# Reading a minibinder interface on TnpV

The starting design is an 88-residue helical minibinder that lays its second and third helices against the target, a TnpV protein from the Terrabacteria group (possibly just one domain of it).

Target sequence: MGKYGILRLHFIAQDKQALYETLLMTNKLTYHLLLVSDSCESLYKILMDDYIKNDERLSEKNKELNPLEWTKLMNNYKNMAEEIVLNEYVFV

Starting design: DESISEEAQELIAKAKRVLAEVEDEDDDDVAKDKLYSLFDEVIDMLSHHHGLDDDLRRELHRLLDIIVKKLERIFFRERRRRRRRRRQ

Predicted starting complex, target first:
Amino acid sequence: MGKYGILRLHFIAQDKQALYETLLMTNKLTYHLLLVSDSCESLYKILMDDYIKNDERLSEKNKELNPLEWTKLMNNYKNMAEEIVLNEYVFV
Amino acid sequence: DESISEEAQELIAKAKRVLAEVEDEDDDDVAKDKLYSLFDEVIDMLSHHHGLDDDLRRELHRLLDIIVKKLERIFFRERRRRRRRRRQ
């Protein structure tokens, strides 16, 4: 189980307790968490691919020329993508 | 089933030992691997053994909460490290 599946479990156990109990009692909890995790990873990849495609500062050339600045910008995009993914699939 | 209860008790003992190991672990990647493995074992036990004694089931849920909270702290620490580097 990946990061997003674990965070989904925490959210539903805390804020969606009826859903958590239903999934547990019907043996669908693991399937649900894996489905959420897969959806999150897919959207994260789509977002990151889009950011890299549309921002030349994330190019491999710029990574070689400005590695610290490239890393800071990449980390910002990763945080933005993660936030979107969490709000779309995990905290709902 | 008495065999399932023994398995649950063994898992509870393992979980307490692993959580103690994680407290002393400086490498977040090693800690995460141990916590992910333990998470999967506890979820599997809870999902497939609905007839567990109430005390054992409650203890497993308490341990699951601890595992998830420790993982969440690691995830937030990683996110803060990315943000702090930006603010220099």

Binder residues Y36, F39, I43, L64, V68, L71, E72 and F75 cover a target helix carrying K3, I6, L7, L9 and H10. On one side, binder H50 and H61 hydrogen-bond to target N27 and Y20, respectively. On the other, an arginine-rich tail forms salt bridges with target E82 and E83.

All structures and effects on binding here are a prediction model's presumably reasonable guesses, not measurements. Each candidate adds swaps to the incumbent, the best design so far, and is compared with it.

## Candidate 1

The swaps are F75L, R83K and R86L. Binder F75 rests on target K3 and L7, while R83 grazes target N79 and R86 lies against target N76.

Together they are predicted to diminish binding sharply. The model finds no reliable placement for the binder, and the loss cannot be assigned to one swap.

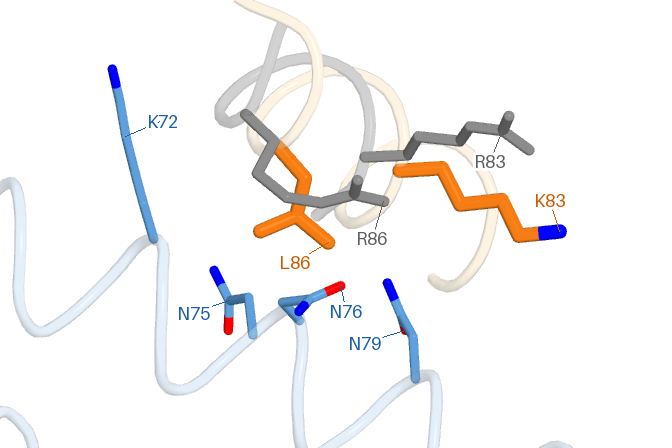
R86L and R83K near target K72, N75, N76 and N79, with old side chains gray, new ones orange and target residues blue. Each close-up shows one of several predicted models, with close polar atoms joined by dashes; some don't hold up in repeat predictions, and the text doesn't count them.

## Candidate 2

L64M replaces a binder leucine that sits against target L9.

This candidate is far less likely to bind, by the model, and its position becomes uncertain. Both side chains are hydrophobic, so the site may depend on leucine's branched shape, which the longer, more flexible methionine lacks.

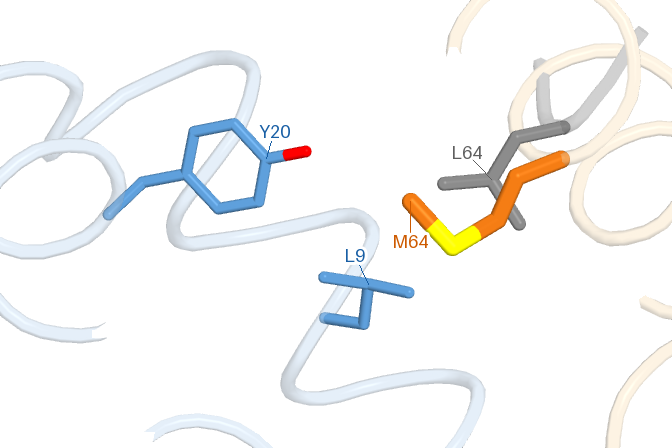
L64M beside target L9 and Y20.

## Candidate 3

I43R, L71Q and R82K come together. Binder I43 touches target L9, and L71 touches target I6. Binder R82 hydrogen-bonds to target N79 and pairs with target E82.

Expected affinity falls steeply, and no clear complex emerges. Putting polar groups against hydrophobic side chains is a plausible cause, though the lysine may contribute.

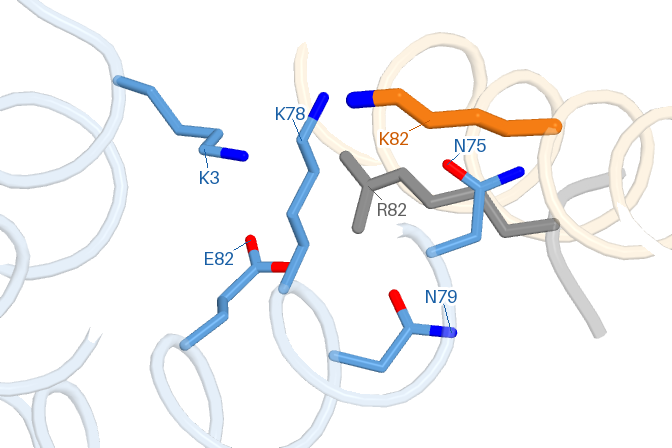
R82K, laid onto the incumbent's pose, near target K3, N79 and E82.

## Candidate 4

D40N removes the charge from a binder aspartate that only brushes target M1.

The swap is predicted to impair binding, and the docking becomes doubtful. So faint a contact explains little, although the negative charge may suit the start of the target chain.

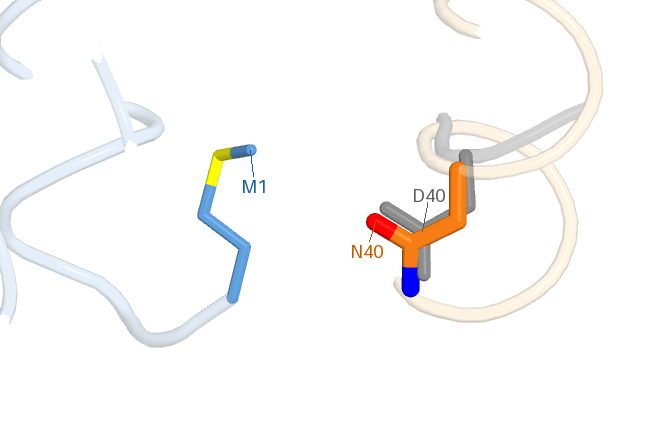
D40N beside target M1.

## Candidate 5

S47D is paired with R82I. Binder S47 lightly touches target L24, N27, L29 and T30, while R82 holds its salt bridge to target E82.

The pair is expected to reduce affinity greatly, leaving the binder without a settled position. Aspartate may be poorly tolerated beside leucines, and isoleucine cannot form a salt bridge.

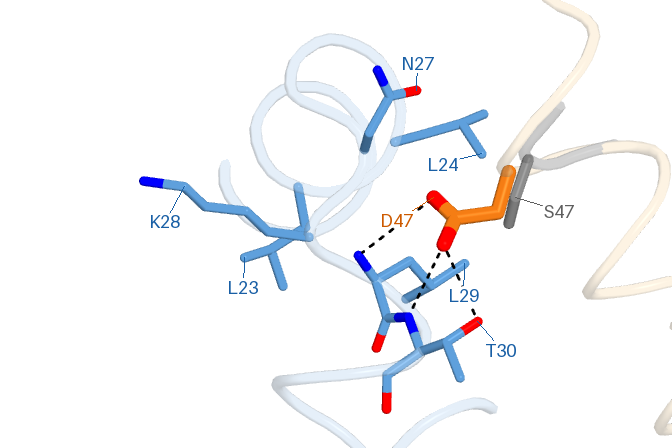
S47D among target L24, N27, L29 and T30.

## Candidate 6

D40L, I43W and S47L all alter the binder's second helix. D40 skims target M1, I43 meets target L9, and S47 lies at the edge of target L24, N27, L29 and T30.

By the model, binding is much less likely, and no arrangement is convincing. The added hydrophobic bulk may simply not fit.

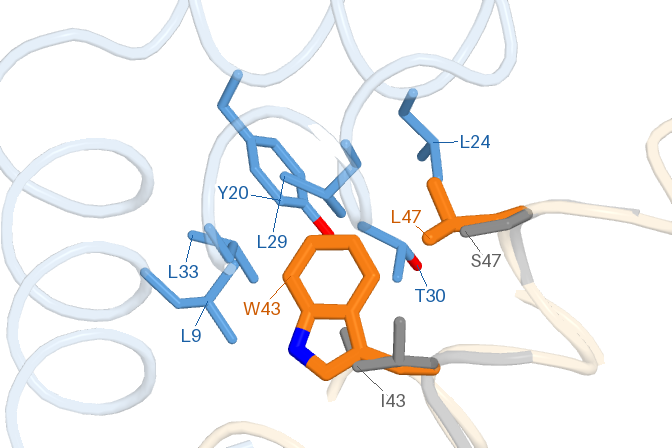
I43W and S47L, laid onto the incumbent's pose, near target L9, L24, L29 and T30.

## Candidate 7

E72Q and R82Q each replace a charged residue with an amide. Binder E72 lies against target L7 and H10 and hydrogen-bonds to the histidine, while R82 pairs with target E82.

Binding is predicted to diminish greatly, with no dependable docking. Glutamine can still hydrogen-bond, so the missing charges may matter, at either position or both.

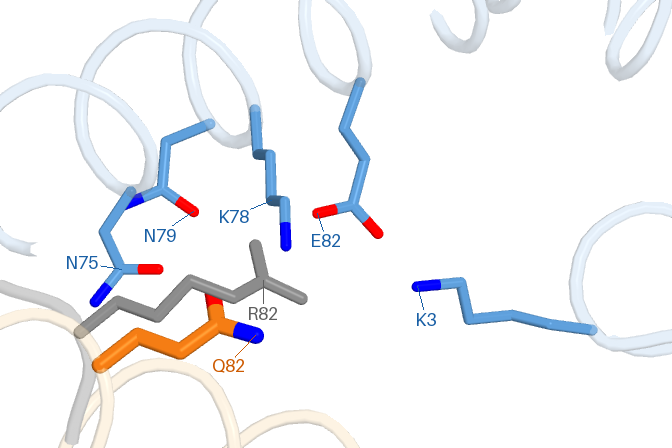
R82Q, laid onto the incumbent's pose, near target K3, N79 and E82.

## Candidate 8

H61N and E72Y change binder residues that hydrogen-bond to target Y20 and H10, respectively.

The combination is predicted to impair binding severely, and the complex is left unresolved. Asparagine may be too short to reach its partner, and tyrosine may crowd the histidine.

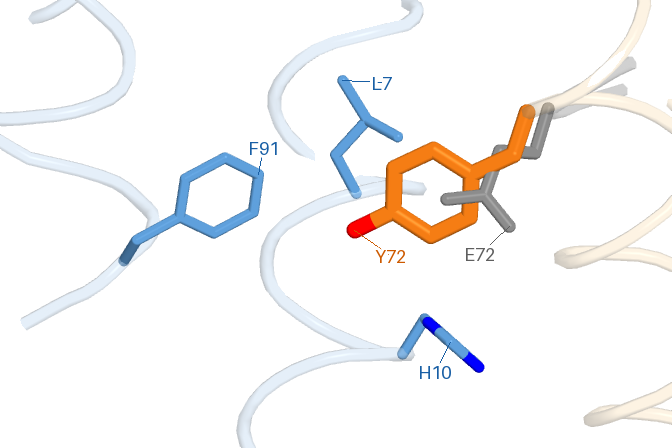
E72Y near target L7, H10 and F91.

## Candidate 9

E72A comes with F76N. Binder E72 contacts target L7 and H10, whereas F76 has no lasting contact with the target.

A large drop in affinity is expected, and the model cannot place the binder with assurance. Alanine gives up glutamate's reach and polarity, though F76N could also act through the binder's own fold.

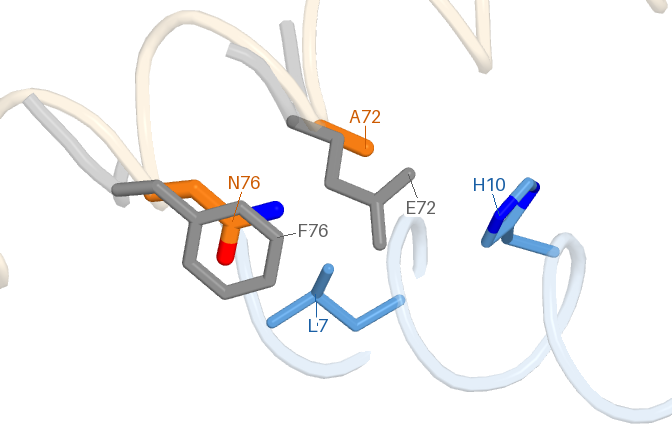
E72A and F76N near target L7 and H10.

## Candidate 10

The swaps are L64F, E72D and R86F. Binder L64 touches target L9, E72 touches target L7 and H10, and R86 touches target N76.

The result is far less likely to bind, by the model, and has no trustworthy orientation. Aspartate keeps the charge but shortens the reach, and either new ring could also interfere.

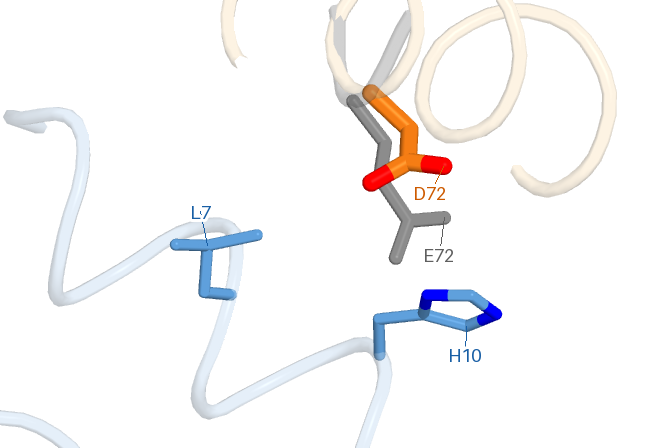
E72D, laid onto the incumbent's pose, beside target L7 and H10.

## Candidate 11

F39Y adds a hydroxyl to the binder ring that nestles against target M1, I6 and L9.

This swap is expected to reduce affinity drastically, and the docking is no longer credible. The hydrophobic pocket probably offers the hydroxyl neither room nor a hydrogen-bond partner.

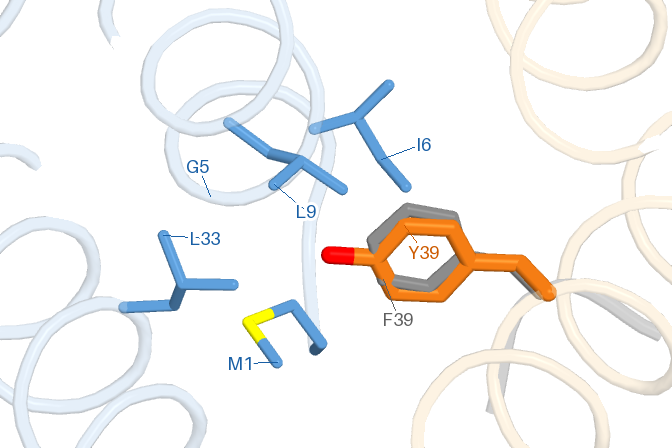
F39Y among target M1, I6, L9 and L33.

## Candidate 12

L64F returns, this time with R85E. Binder L64 rests on target L9, and R85 only grazes target K72.

Predicted binding is heavily impaired, with no well-defined complex. A poor fit at binder position 64 would agree with candidates 2 and 10, but the charge reversal is not tested separately.

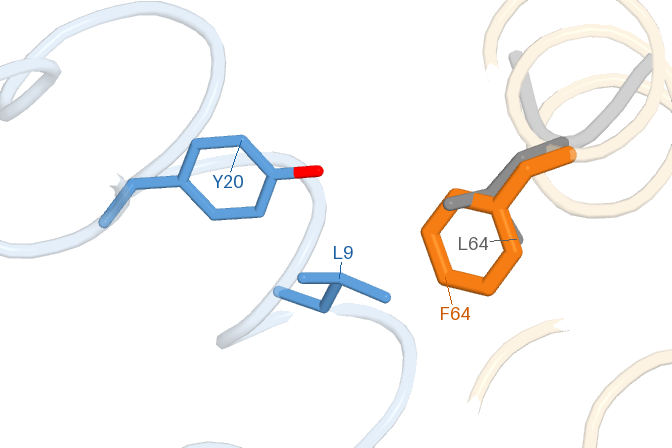
L64F beside target L9 and Y20.

## Candidate 13

Y36E replaces a binder tyrosine that leans on target I6.

The swap is predicted to boost binding greatly, and this candidate becomes the incumbent. E36 still touches target I6, while binder H50 gains packing against target N27 and F75 against target I6. Losing the ring may let the helices seat better, and a negative charge may suit the neighborhood of target K3.

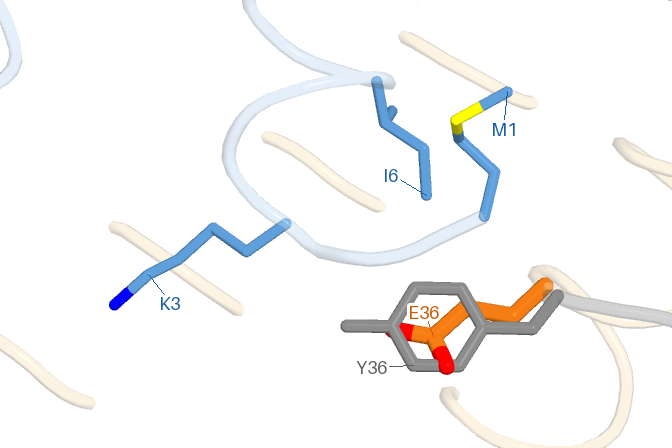
Y36E near target M1, K3 and I6.

## Candidate 14

L46V, L64P and L71Q are added to the design carrying E36. Binder L46 brushes target Y20 and L24, L64 meets target L9, and L71 meets target I6.

The trio is predicted to diminish binding sharply, and the binder's placement is in doubt. Proline probably disrupts the third helix, and the other swaps may weaken hydrophobic packing.

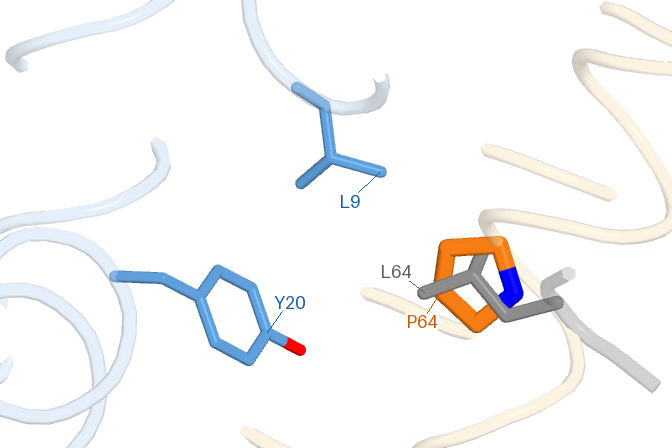
L64P, laid onto the incumbent's pose, near target L9 and Y20.

## Candidate 15

F39A is combined with L46F. Binder F39 sits against target M1, I6 and L9, while L46 makes only glancing contact with target Y20 and L24.

Binding becomes far less likely, by the model, which settles on no firm arrangement. Alanine probably leaves a cavity, although the new ring at binder position 46 may share the blame.

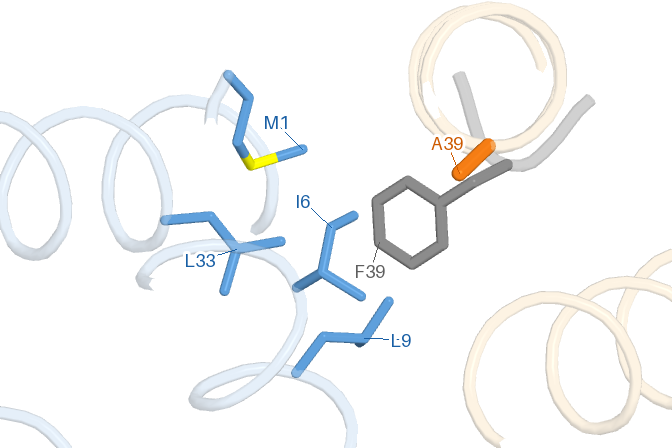
F39A among target M1, I6, L9 and L33.

## Candidate 16

F75Y accompanies R86G. In the incumbent, binder F75 covers target K3, I6 and L7, and R86 has no persistent target contact.

The pair is expected to enhance affinity, and both swaps carry forward. Binder Y75 keeps target K3 and L7 but leaves I6, while G86 skims target K72 and N76. Position 75 may tolerate a polar group, but the contacts do not clearly explain the gain.

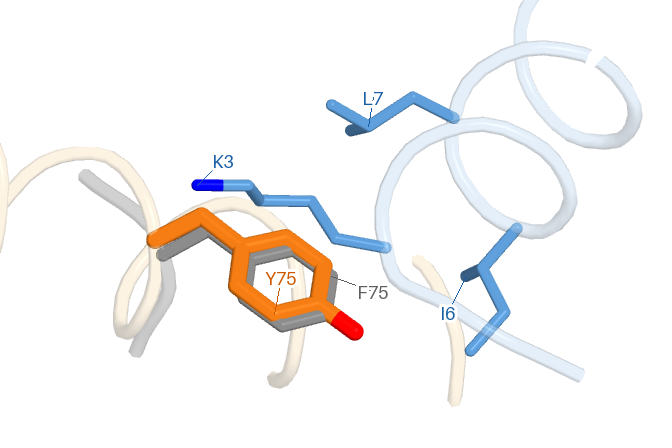
F75Y beside target K3, I6 and L7.

## Candidate 17

The swaps are D65M, L71Y and Y75D. Binder D65 makes no regular target contact, L71 touches target I6, and Y75 touches target K3 and L7.

This set is predicted to improve binding and becomes the incumbent. Binder M65 reaches target L9 and Y20, and Y71 spreads across target K3, I6 and L7. Binder D75 forms a salt bridge with target K3 and still touches L7, though it lies near the like-charged target E82.

The binder shifts, and its H50, E72 and R79 lose hydrogen bonds. Broader packing and the new charge pair probably outweigh those losses, but no swap can be credited alone.

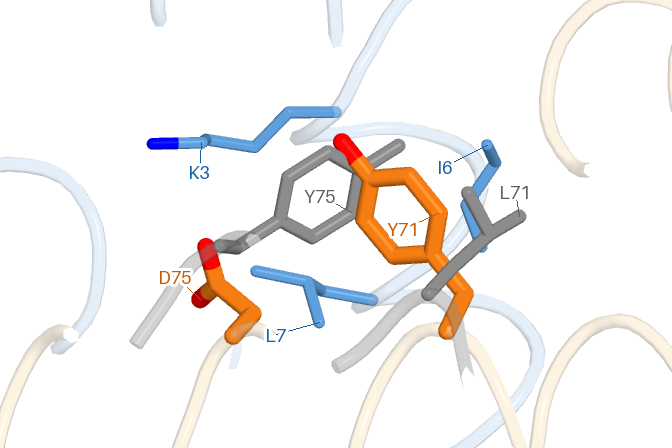
Y75D and L71Y beside target K3, I6 and L7.

## Candidate 18

M65S, Y71L and E72L alter the third helix. Binder M65 contacts target L9 and Y20, Y71 contacts target K3, I6 and L7, and E72 contacts target L7 and H10.

Affinity is expected to fall a long way, and the complex loses definition. Smaller side chains at binder positions 65 and 71 probably surrender the packing just gained, and losing the glutamate may add to the cost.

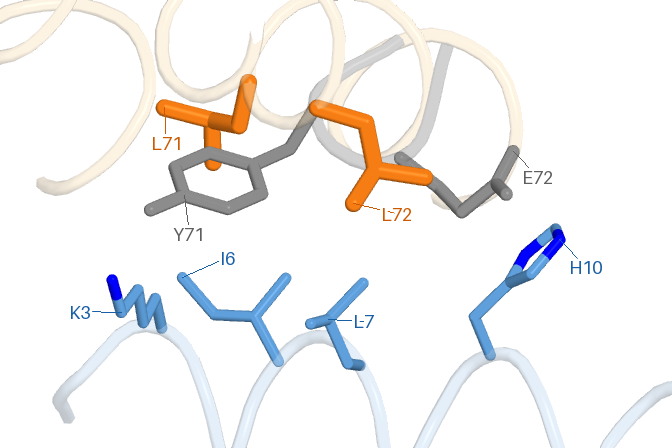
E72L and Y71L near target K3, I6, L7 and H10.

## Candidate 19

R58K is paired with V68I. Binder R58 has no sustained target contact, while V68 sits among target I6, L9 and H10.

The candidate is less likely to bind, by the model. K58 stays clear of the target and I68 keeps valine's partners, but the binder shifts. Its F39 gains target L33 and I43 gains target L9, while E36 loses target I6, S47 loses its hydrogen bond to target T30, and H61 loses target L24. Isoleucine's extra carbon may nudge the helices out of register.

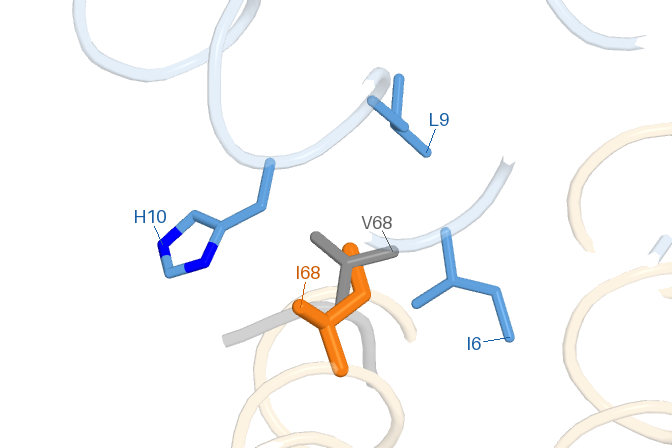
V68I among target I6, L9 and H10.

## What the target wants

Candidate 17 is the best design overall. It carries Y36E, D65M, L71Y, F75D and R86G, has a confidently modelled interface, and is predicted to bind far better than the start.

Final design: DESISEEAQELIAKAKRVLAEVEDEDDDDVAKDKLESLFDEVIDMLSHHHGLDDDLRRELHRLLMIIVKKYERIDFRERRRRRRRGRQ

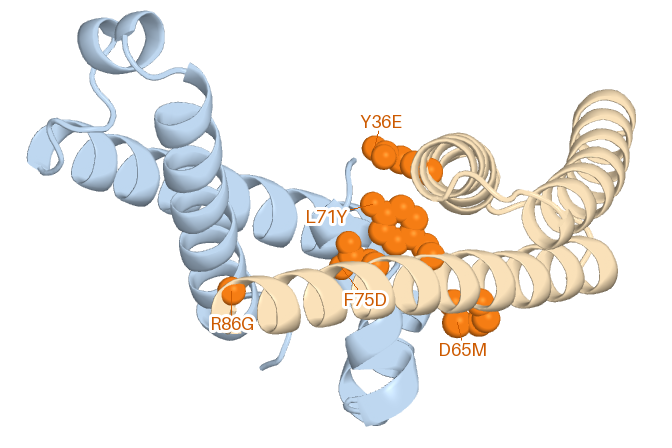
The whole final complex, with the target pale blue, the binder pale orange and side chains that differ from the start as orange spheres.

The predictions favor a closely fitted hydrophobic core over target I6, L7 and L9. Binder F39 and L64 appear especially sensitive, since even conservative single swaps carry a large predicted cost. Compact V68 completes this core, and M65 and Y71, which arrive together with D75, extend it toward target Y20 and K3.

Around the core, the model favors acidic binder residues at the start of the target chain. In the final complex, E36 and D40 hydrogen-bond to the backbone of target G2 and M1, respectively, and D75 pairs with target K3. Farther out, binder S47 and H61 hydrogen-bond to target T30 and Y20, and binder R82 and R83 pair with target E82 and E83. Binder E72, beside target H10, and R82 seem worth keeping, though neither is ever swapped alone.

The predictions argue against restoring tyrosine at binder position 36, neutralizing D40, adding a hydroxyl at 39 or reshaping L64. Less certainly, they also discourage bulk or charge at 43 and 47, glutamine at 71 and a larger side chain at 68.